The binder, a nanobody, covered a largely helical face and an adjoining strand of its target, the putative pre-16S rRNA nuclease from Limosilactobacillus reuteri. All structures and binding outcomes described here were computed, not measured.

Target sequence: MRLMGLDVGSKTVGISVSDPLGWTAQAVEIIPIDEENEIFGIDRVAELVKKEQVAGFVIGLPKNMNNTEGPRVEASQHYGKLLQQRFPDIPIDFQDERLTTVEAHRMLVEEADISRAKQKKVIDEVAATFILQSYLDRHGRLVNKLK

Starting binder sequence: QVQLVESGGGLVQPGGSLRLSCAASGSIARINMRGWYRQAPGKQRELVAHIFSSGSTIYADSVKGRFTISRDNAKNTVYLQMNSLKPEDTAVYYCNEYSLTFSPGGVLRATVSSSWGQGTQVTVSS

Predicted complex (target, then binder):
């Protein structure tokens, strides 16, 4: 059973998956989307769900650093509703990700010598992976909760 | 694999201070973030603070201004100075490391690995 982690942005959705036992997270893909024109990449997610045999979704909730819920939380919840409509039998959980994006960005800055364009490409990959890894560590192997 | 060993926990009165240490040994990844999580009885494990190899830091809101994380790269040790302790700080404190590796092949293959210490009890009680 694999979990899929999703970092929902306005221009991309970062995708990660767990190993079948739920120990580690690995980046899979950065899906380009267009939130303003309601192009969310759900068909591509469906292909990855089938390919990886995904049994649960973990969506990052980007609350403001002061613990309030801004418009990005609403966008992530909306994406969750789209996934629920397409995959009614796959459970969805949310992970507070206020610090994960900051952590991902800072981990990349410590490599200092990569170009800013290269940093941008990797930040989304790392953020999606970090969301899922944090979920796995905080909830243990929560396979029974998601079955 | 990195091994993490915590020390410095104990019993302290409200308003008191403790200093936790986390010594790292073994195979230490170049890109890493170390820090502390805590878990109170019946609650989920929560982030306290992280520190990067560069020295940059991140704190949970609940501890900002009271806790300070630092690192000594020569000793591969991370410290958590906890001041103005409150009963709600009572928990088992776990040291952790997240490390980042990239696959040499394939597109967009980053792996985040995690390692955890055994935990050290902090009790804040009058």

Residues were numbered sequentially along each chain, not by an antibody scheme. Initially, CDR1 and CDR2 lay along the target helix bearing Glu103, Arg106 and Met107. CDR3 followed the helix from Val122 to Asp137 and paired with the strand at Ala27. Each step mutated the parent, meaning the best design so far.

## Step 1

Together, I31P, N32P, I58F and L108D were predicted to render the binder less potent. Binder Ile31 had rested against target Glu111, and Ile58 against target Val102, Glu103 and Arg106, while binder Asn32 and Leu108 were peripheral. Consecutive prolines may have strained CDR1, but the variant could not be placed reliably, leaving the cause unresolved.

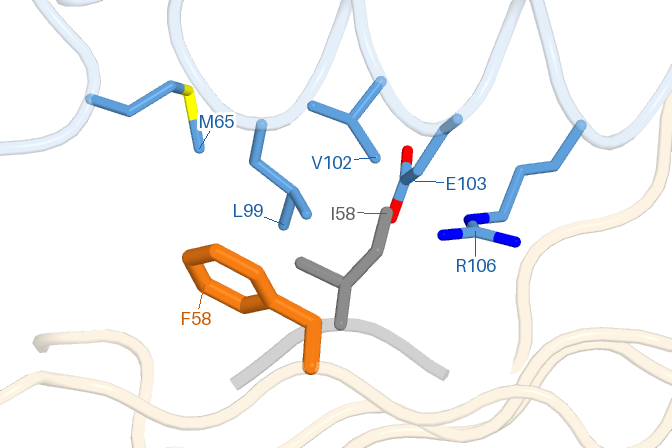
I58F beside target Val102, Glu103 and Arg106, with the old side chain gray, the new one orange and target residues blue. Here and below, any dashes link polar atoms that lie close in one sampled model; a bond that most other predictions lack is treated as absent in the text.

## Step 2

Y59L, Y98K, T111E and S114L left the predicted hold on the target far looser. In the parent, CDR3 Tyr98 lay against target Phe130 and Gln133, and both it and Ser114 hydrogen-bonded to target Asp137. Binder Tyr59 and Thr111 made little or no contact. Leucine cannot replace a hydroxyl's hydrogen bond, but without a dependable model no single mutation could be blamed.

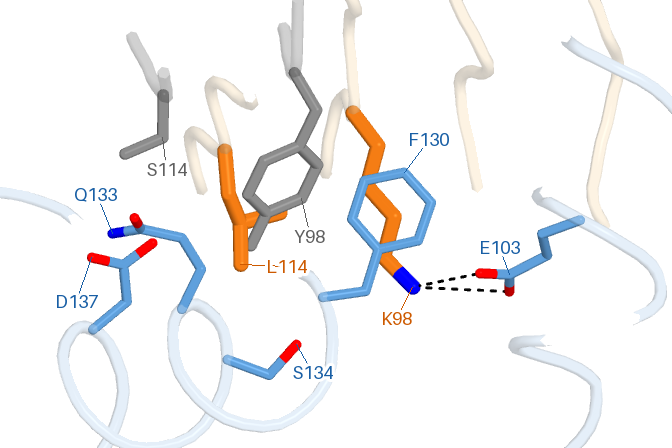
Y98K and S114L near target Phe130, Gln133 and Asp137.

## Step 3

For I31F, predicted binding was down. CDR1 Ile31 had leaned on target Glu111, and the larger ring may have fitted poorly in this setting, although the pose was too uncertain to tell.

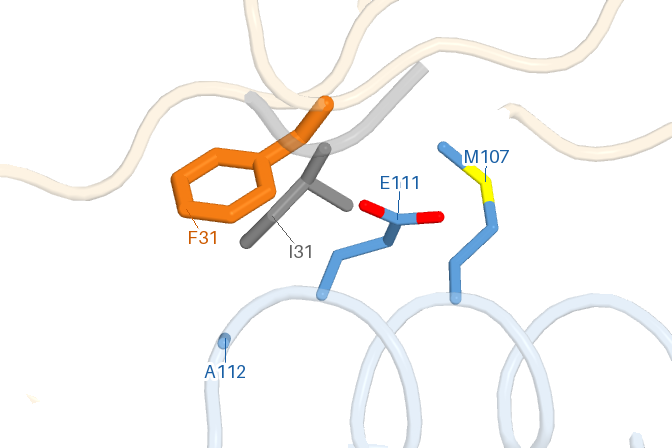
I31F near target Met107, Glu111 and Ala112.

## Step 4

Taken together, S54I and L100I appeared binding-neutral in the prediction. CDR2 Ile54 reached target Arg106, Met107 and Glu111, where serine had offered little. CDR3 Ile100 kept leucine's contact with target Val126 and added target Leu108. These gains may have been offset as binder Met33 and His50 lost target Glu103, and Phe52 lost target Arg106.

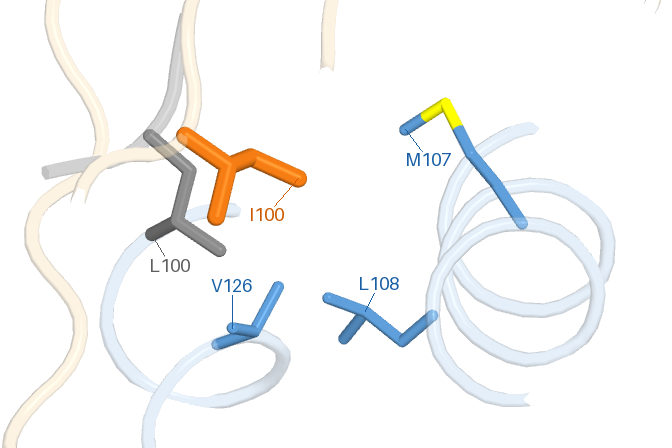
L100I among target Met107, Leu108 and Val126.

## Step 5

The computed outcome of L100I with L108E was no real change in binding. Binder Ile100 met target Met107 and Leu108 as well as Val126. Binder Glu108, replacing a leucine that only grazed the target, formed a salt bridge with target Lys121. The added contacts brought no net benefit, perhaps partly because exposed ion pairs compete with water.

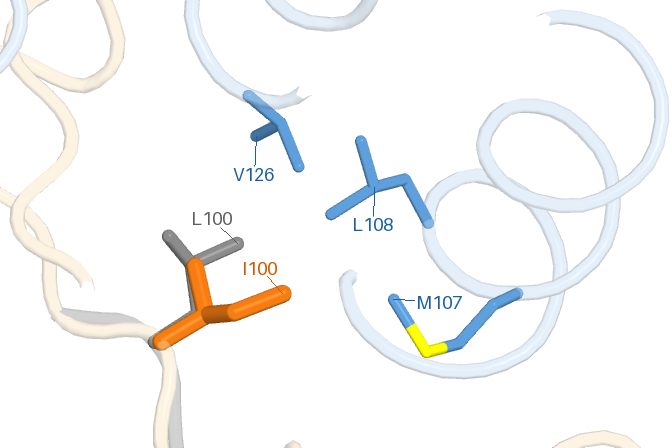
L100I with target Met107, Leu108 and Val126.

## Step 6

The L100F variant was expected to bind more tightly than the parent. Binder Phe100 retained target Val126 and extended to target Leu108, while binder Ala110 also settled against Val126. The contacts with target Glu103 and Arg106 lost in step 4 were lost here too. Isoleucine had reached the same hydrophobic patch without a net gain, suggesting that the broader ring filled it better. L100F was carried forward.

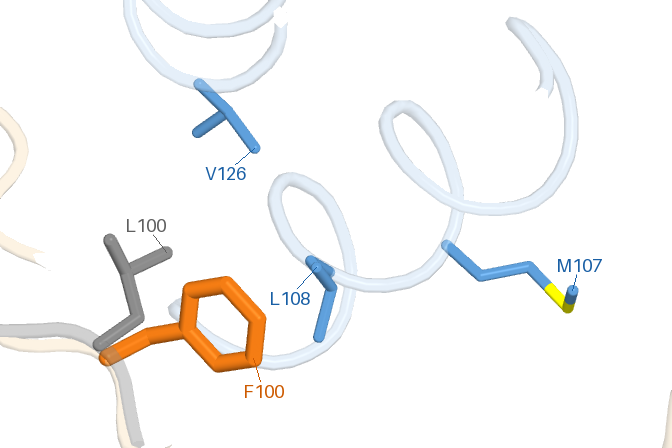
L100F beside target Met107, Leu108 and Val126.

## Step 7

Y98F, R109K, T111S and S114L, all in CDR3, were predicted to render the binder far less potent. They removed the hydroxyls through which binder Tyr98 bonded to target Asp137, and Ser114 to target Gln133 and Asp137. Binder Arg109 had bonded to the backbone of target Val28, whereas Thr111 was marginal. Leaving Asp137 without these partners was a plausible cause, but no trustworthy pose emerged.

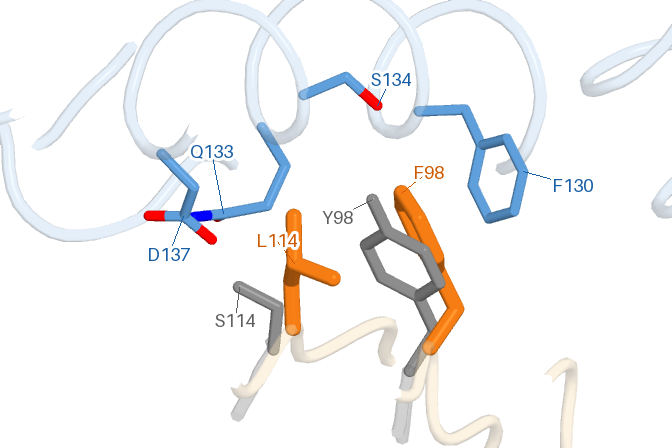
Y98F and S114L near target Phe130, Gln133 and Asp137.

## Step 8

G105R left the modelled hold on the target as it was. Neither glycine nor arginine at this CDR3 position made a lasting contact, so the new charge probably faced solvent.

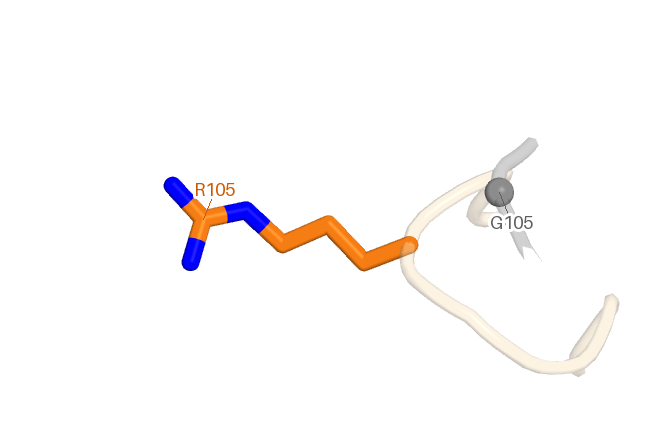
G105R, with no target residue close enough to be drawn.

## Step 9

For I58Y with A110V, predicted binding was sharply up. CDR2 Ile58 had by now only brushed target Ala104, whereas Tyr58 lay against target Thr100. CDR3 Val110 preserved alanine's backbone pairing with target Ala27 and its contacts with target Glu125 and Val126. Valine suits strand conformations and may have steadied that pairing, although the two contributions were not separated. Both mutations were kept.

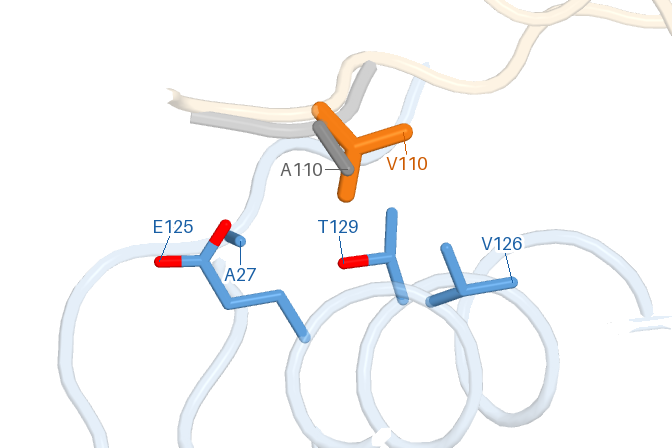
A110V amid target Ala27, Glu125, Val126 and Thr129.

## Step 10

As a pair, I31F and F52W appeared to disfavor binding in the model. Binder Ile31 had contacted target Glu111 and Ala112, but Phe31 scarcely reached Glu111. In CDR2, Trp52 kept target Met107 while trading Ala104 and Leu108 for Leu99 and Glu103. Both enlarged side chains thus seemed to give up useful packing. The parent stood.

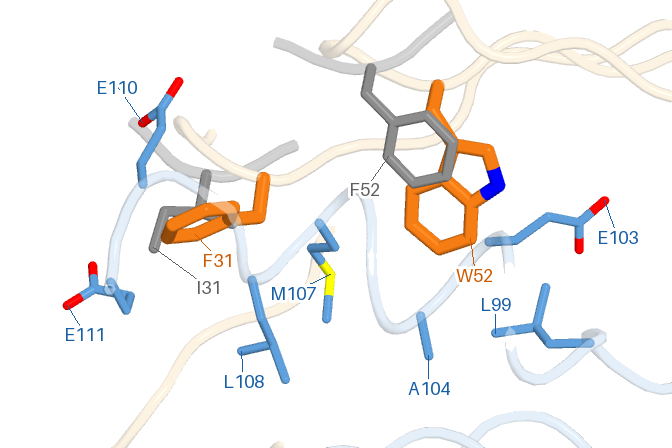
F52W and I31F near target Glu103, Met107, Leu108 and Glu111.

## Step 11

The predicted outcome of R30D with F100V was a large loss of binding. CDR1 Arg30 had hydrogen-bonded to the backbone of target Glu111, while Asp30 found no stable partner. Binder Phe100 had pressed against target Leu108 and Phe130, whereas valine only skimmed target Met107 and Val126. Binder Thr111 and Trp116 also lost hydrogen bonds. Either charge reversal near a glutamate or an underfilled hydrophobic patch could have contributed.

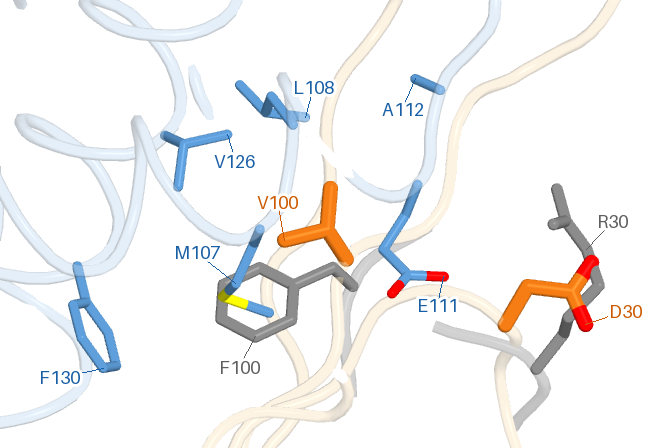
F100V and R30D with target Leu108, Glu111, Val126 and Phe130.

## Step 12

The variant combining I31F, M33V, F52W and Y98K was expected to bind far more tightly than the parent. The pose shifted. Binder Phe31 now lay on target Met107 and Leu108, and Trp52 spanned target Glu103, Ala104, Met107, Val126 and Phe130. Binder Val33 kept methionine's contact with Phe130. Binder Lys98 ran along target Phe130, Gln133 and Ser134, replacing tyrosine's hydrogen bond to Asp137 with a salt bridge. Binder Arg30 formed another with target Glu111.

I31F and F52W had fared poorly in step 10, so their setting evidently mattered: the smaller Val33 may have made room for tryptophan, or Lys98 may have favored the new pose. Y98K had itself belonged to a losing combination in step 2, and no mutation could be credited alone. All four were carried forward.

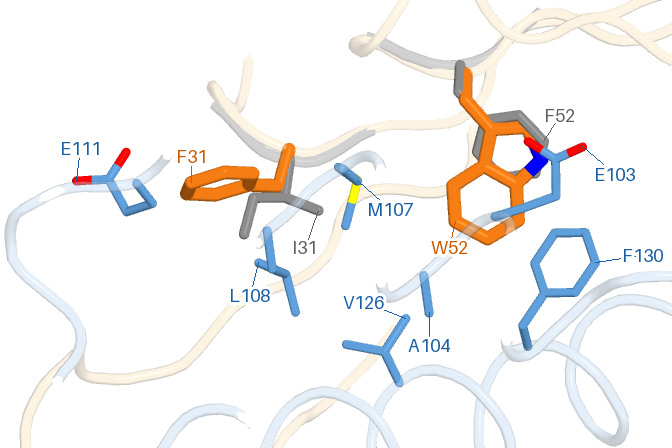
F52W and I31F, with the old binder laid onto the new pose, near target Ala104, Met107, Leu108 and Phe130.

## Step 13

N32K was predicted to render the binder less potent. Like asparagine, lysine at this CDR1 position only grazed target Met107, so the effect was probably indirect. Despite some new contacts elsewhere, binder Val33 lost target Phe130, Trp52 lost target Ala104, and Asn96 lost its hydrogen bond to target Asp137.

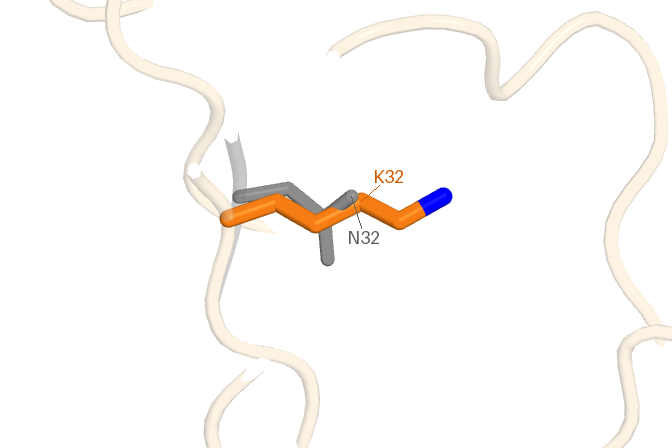
N32K, with no target residue near enough to be shown.

## Step 14

S53D left the computed hold on the target much looser. CDR2 Ser53 had made only glancing contact with target Met107. Aspartate formed a salt bridge with target Arg106 but sat near the like-charged Glu103. The pose moved, separating binder Phe31 from target Leu108 and Val33 from target Phe130. Repulsion and lost packing apparently outweighed the new ion pairing.

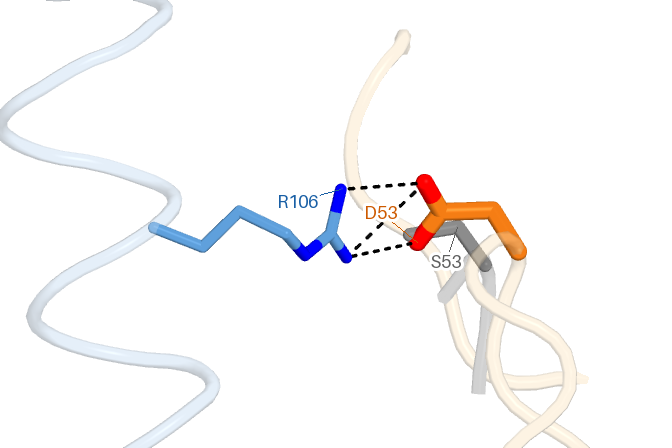
S53D beside target Arg106, with the old binder laid onto the new pose.

## Step 15

For S54D with T111A, predicted binding was steeply down. Binder Ser54 had sat against target Arg106 and Met107, whereas aspartate hardly reached Glu103 and Arg106. Binder Ala111 could not keep threonine's hydrogen bond to target Gln26, and binder Ser56 and Tyr58 lost theirs to target Arg106 and Arg98, respectively. An acid near Glu103 may again have been unfavorable, though it was not tested alone.

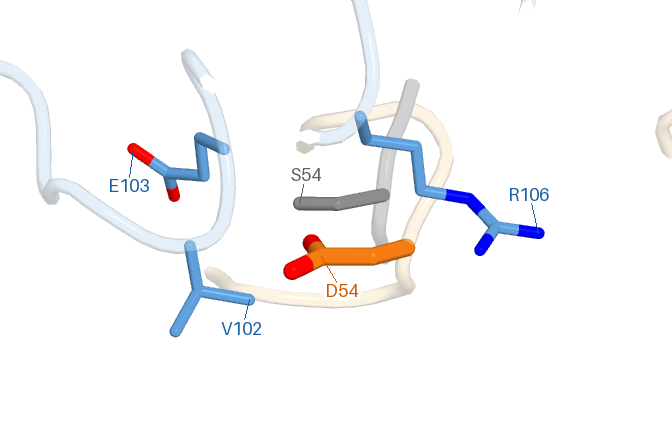
S54D near target Val102, Glu103 and Arg106, with the old binder laid onto the new pose.

## Step 16

Collectively, Y58K, K98S, G105F and R109K appeared to disfavor binding strongly in the prediction. Binder Lys58 lost tyrosine's hydrogen bond and packing with target Arg98, which shares its charge. Binder Ser98 gave up the salt bridge to target Asp137, and Phe105 lacked glycine's backbone bond to target Lys118. Binder Lys109 still bonded to the backbone of target Val28 but lost arginine's packing there. These losses could not be apportioned.

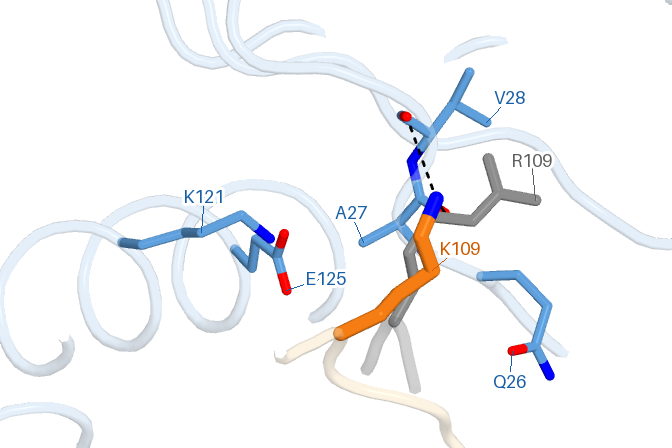
R109K near target Gln26, Ala27 and Val28.

## What the predictions favored

The best design came from step 12 and carried I31F, M33V, F52W, I58Y, Y98K, L100F and A110V. It was predicted, with a confidently modelled interface, to bind far better than the starting design.

Final binder sequence: QVQLVESGGGLVQPGGSLRLSCAASGSIARFNVRGWYRQAPGKQRELVAHIWSSGSTYYADSVKGRFTISRDNAKNTVYLQMNSLKPEDTAVYYCNEKSFTFSPGGVLRVTVSSSWGQGTQVTVSS

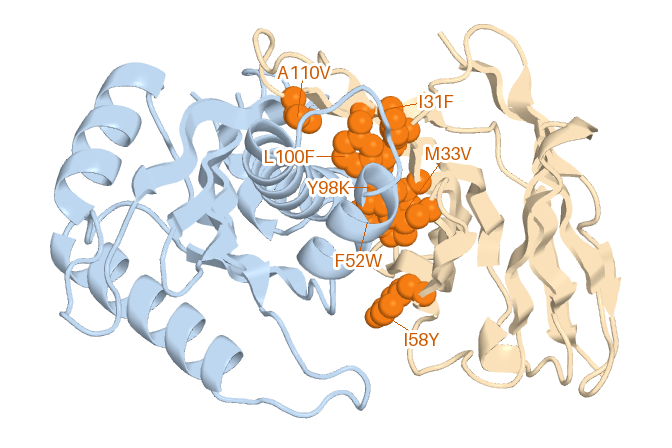
The final complex, with the target pale blue, the binder pale orange and side chains that differ from the start as orange spheres.

The predictions favored covering the hydrophobic patch of target Met107, Leu108, Val126 and Phe130 with aromatic rings. Binder Phe100 helped by itself, whereas Phe31 and Trp52 succeeded only alongside Val33 and Lys98. Around this core, the favored design offered target Asp137 a lysine at binder position 98 and hydrogen-bond donors at 96 and 114. It paired binder Arg30 with target Glu111, and binder Tyr58 with target Arg98. Binder Val110 and Val112 made backbone bonds to the target strand, supported by Arg109 and Thr111.

The predictions argued against lysine at binder position 32 and aspartate at 53. Less certainly, because they were tried only in combinations, they also disfavored aspartate at 30 or 54, small residues at 98 or 100, and leucine at 114. A new salt bridge did not guarantee better predicted binding, particularly when hydrophobic packing was lost with it.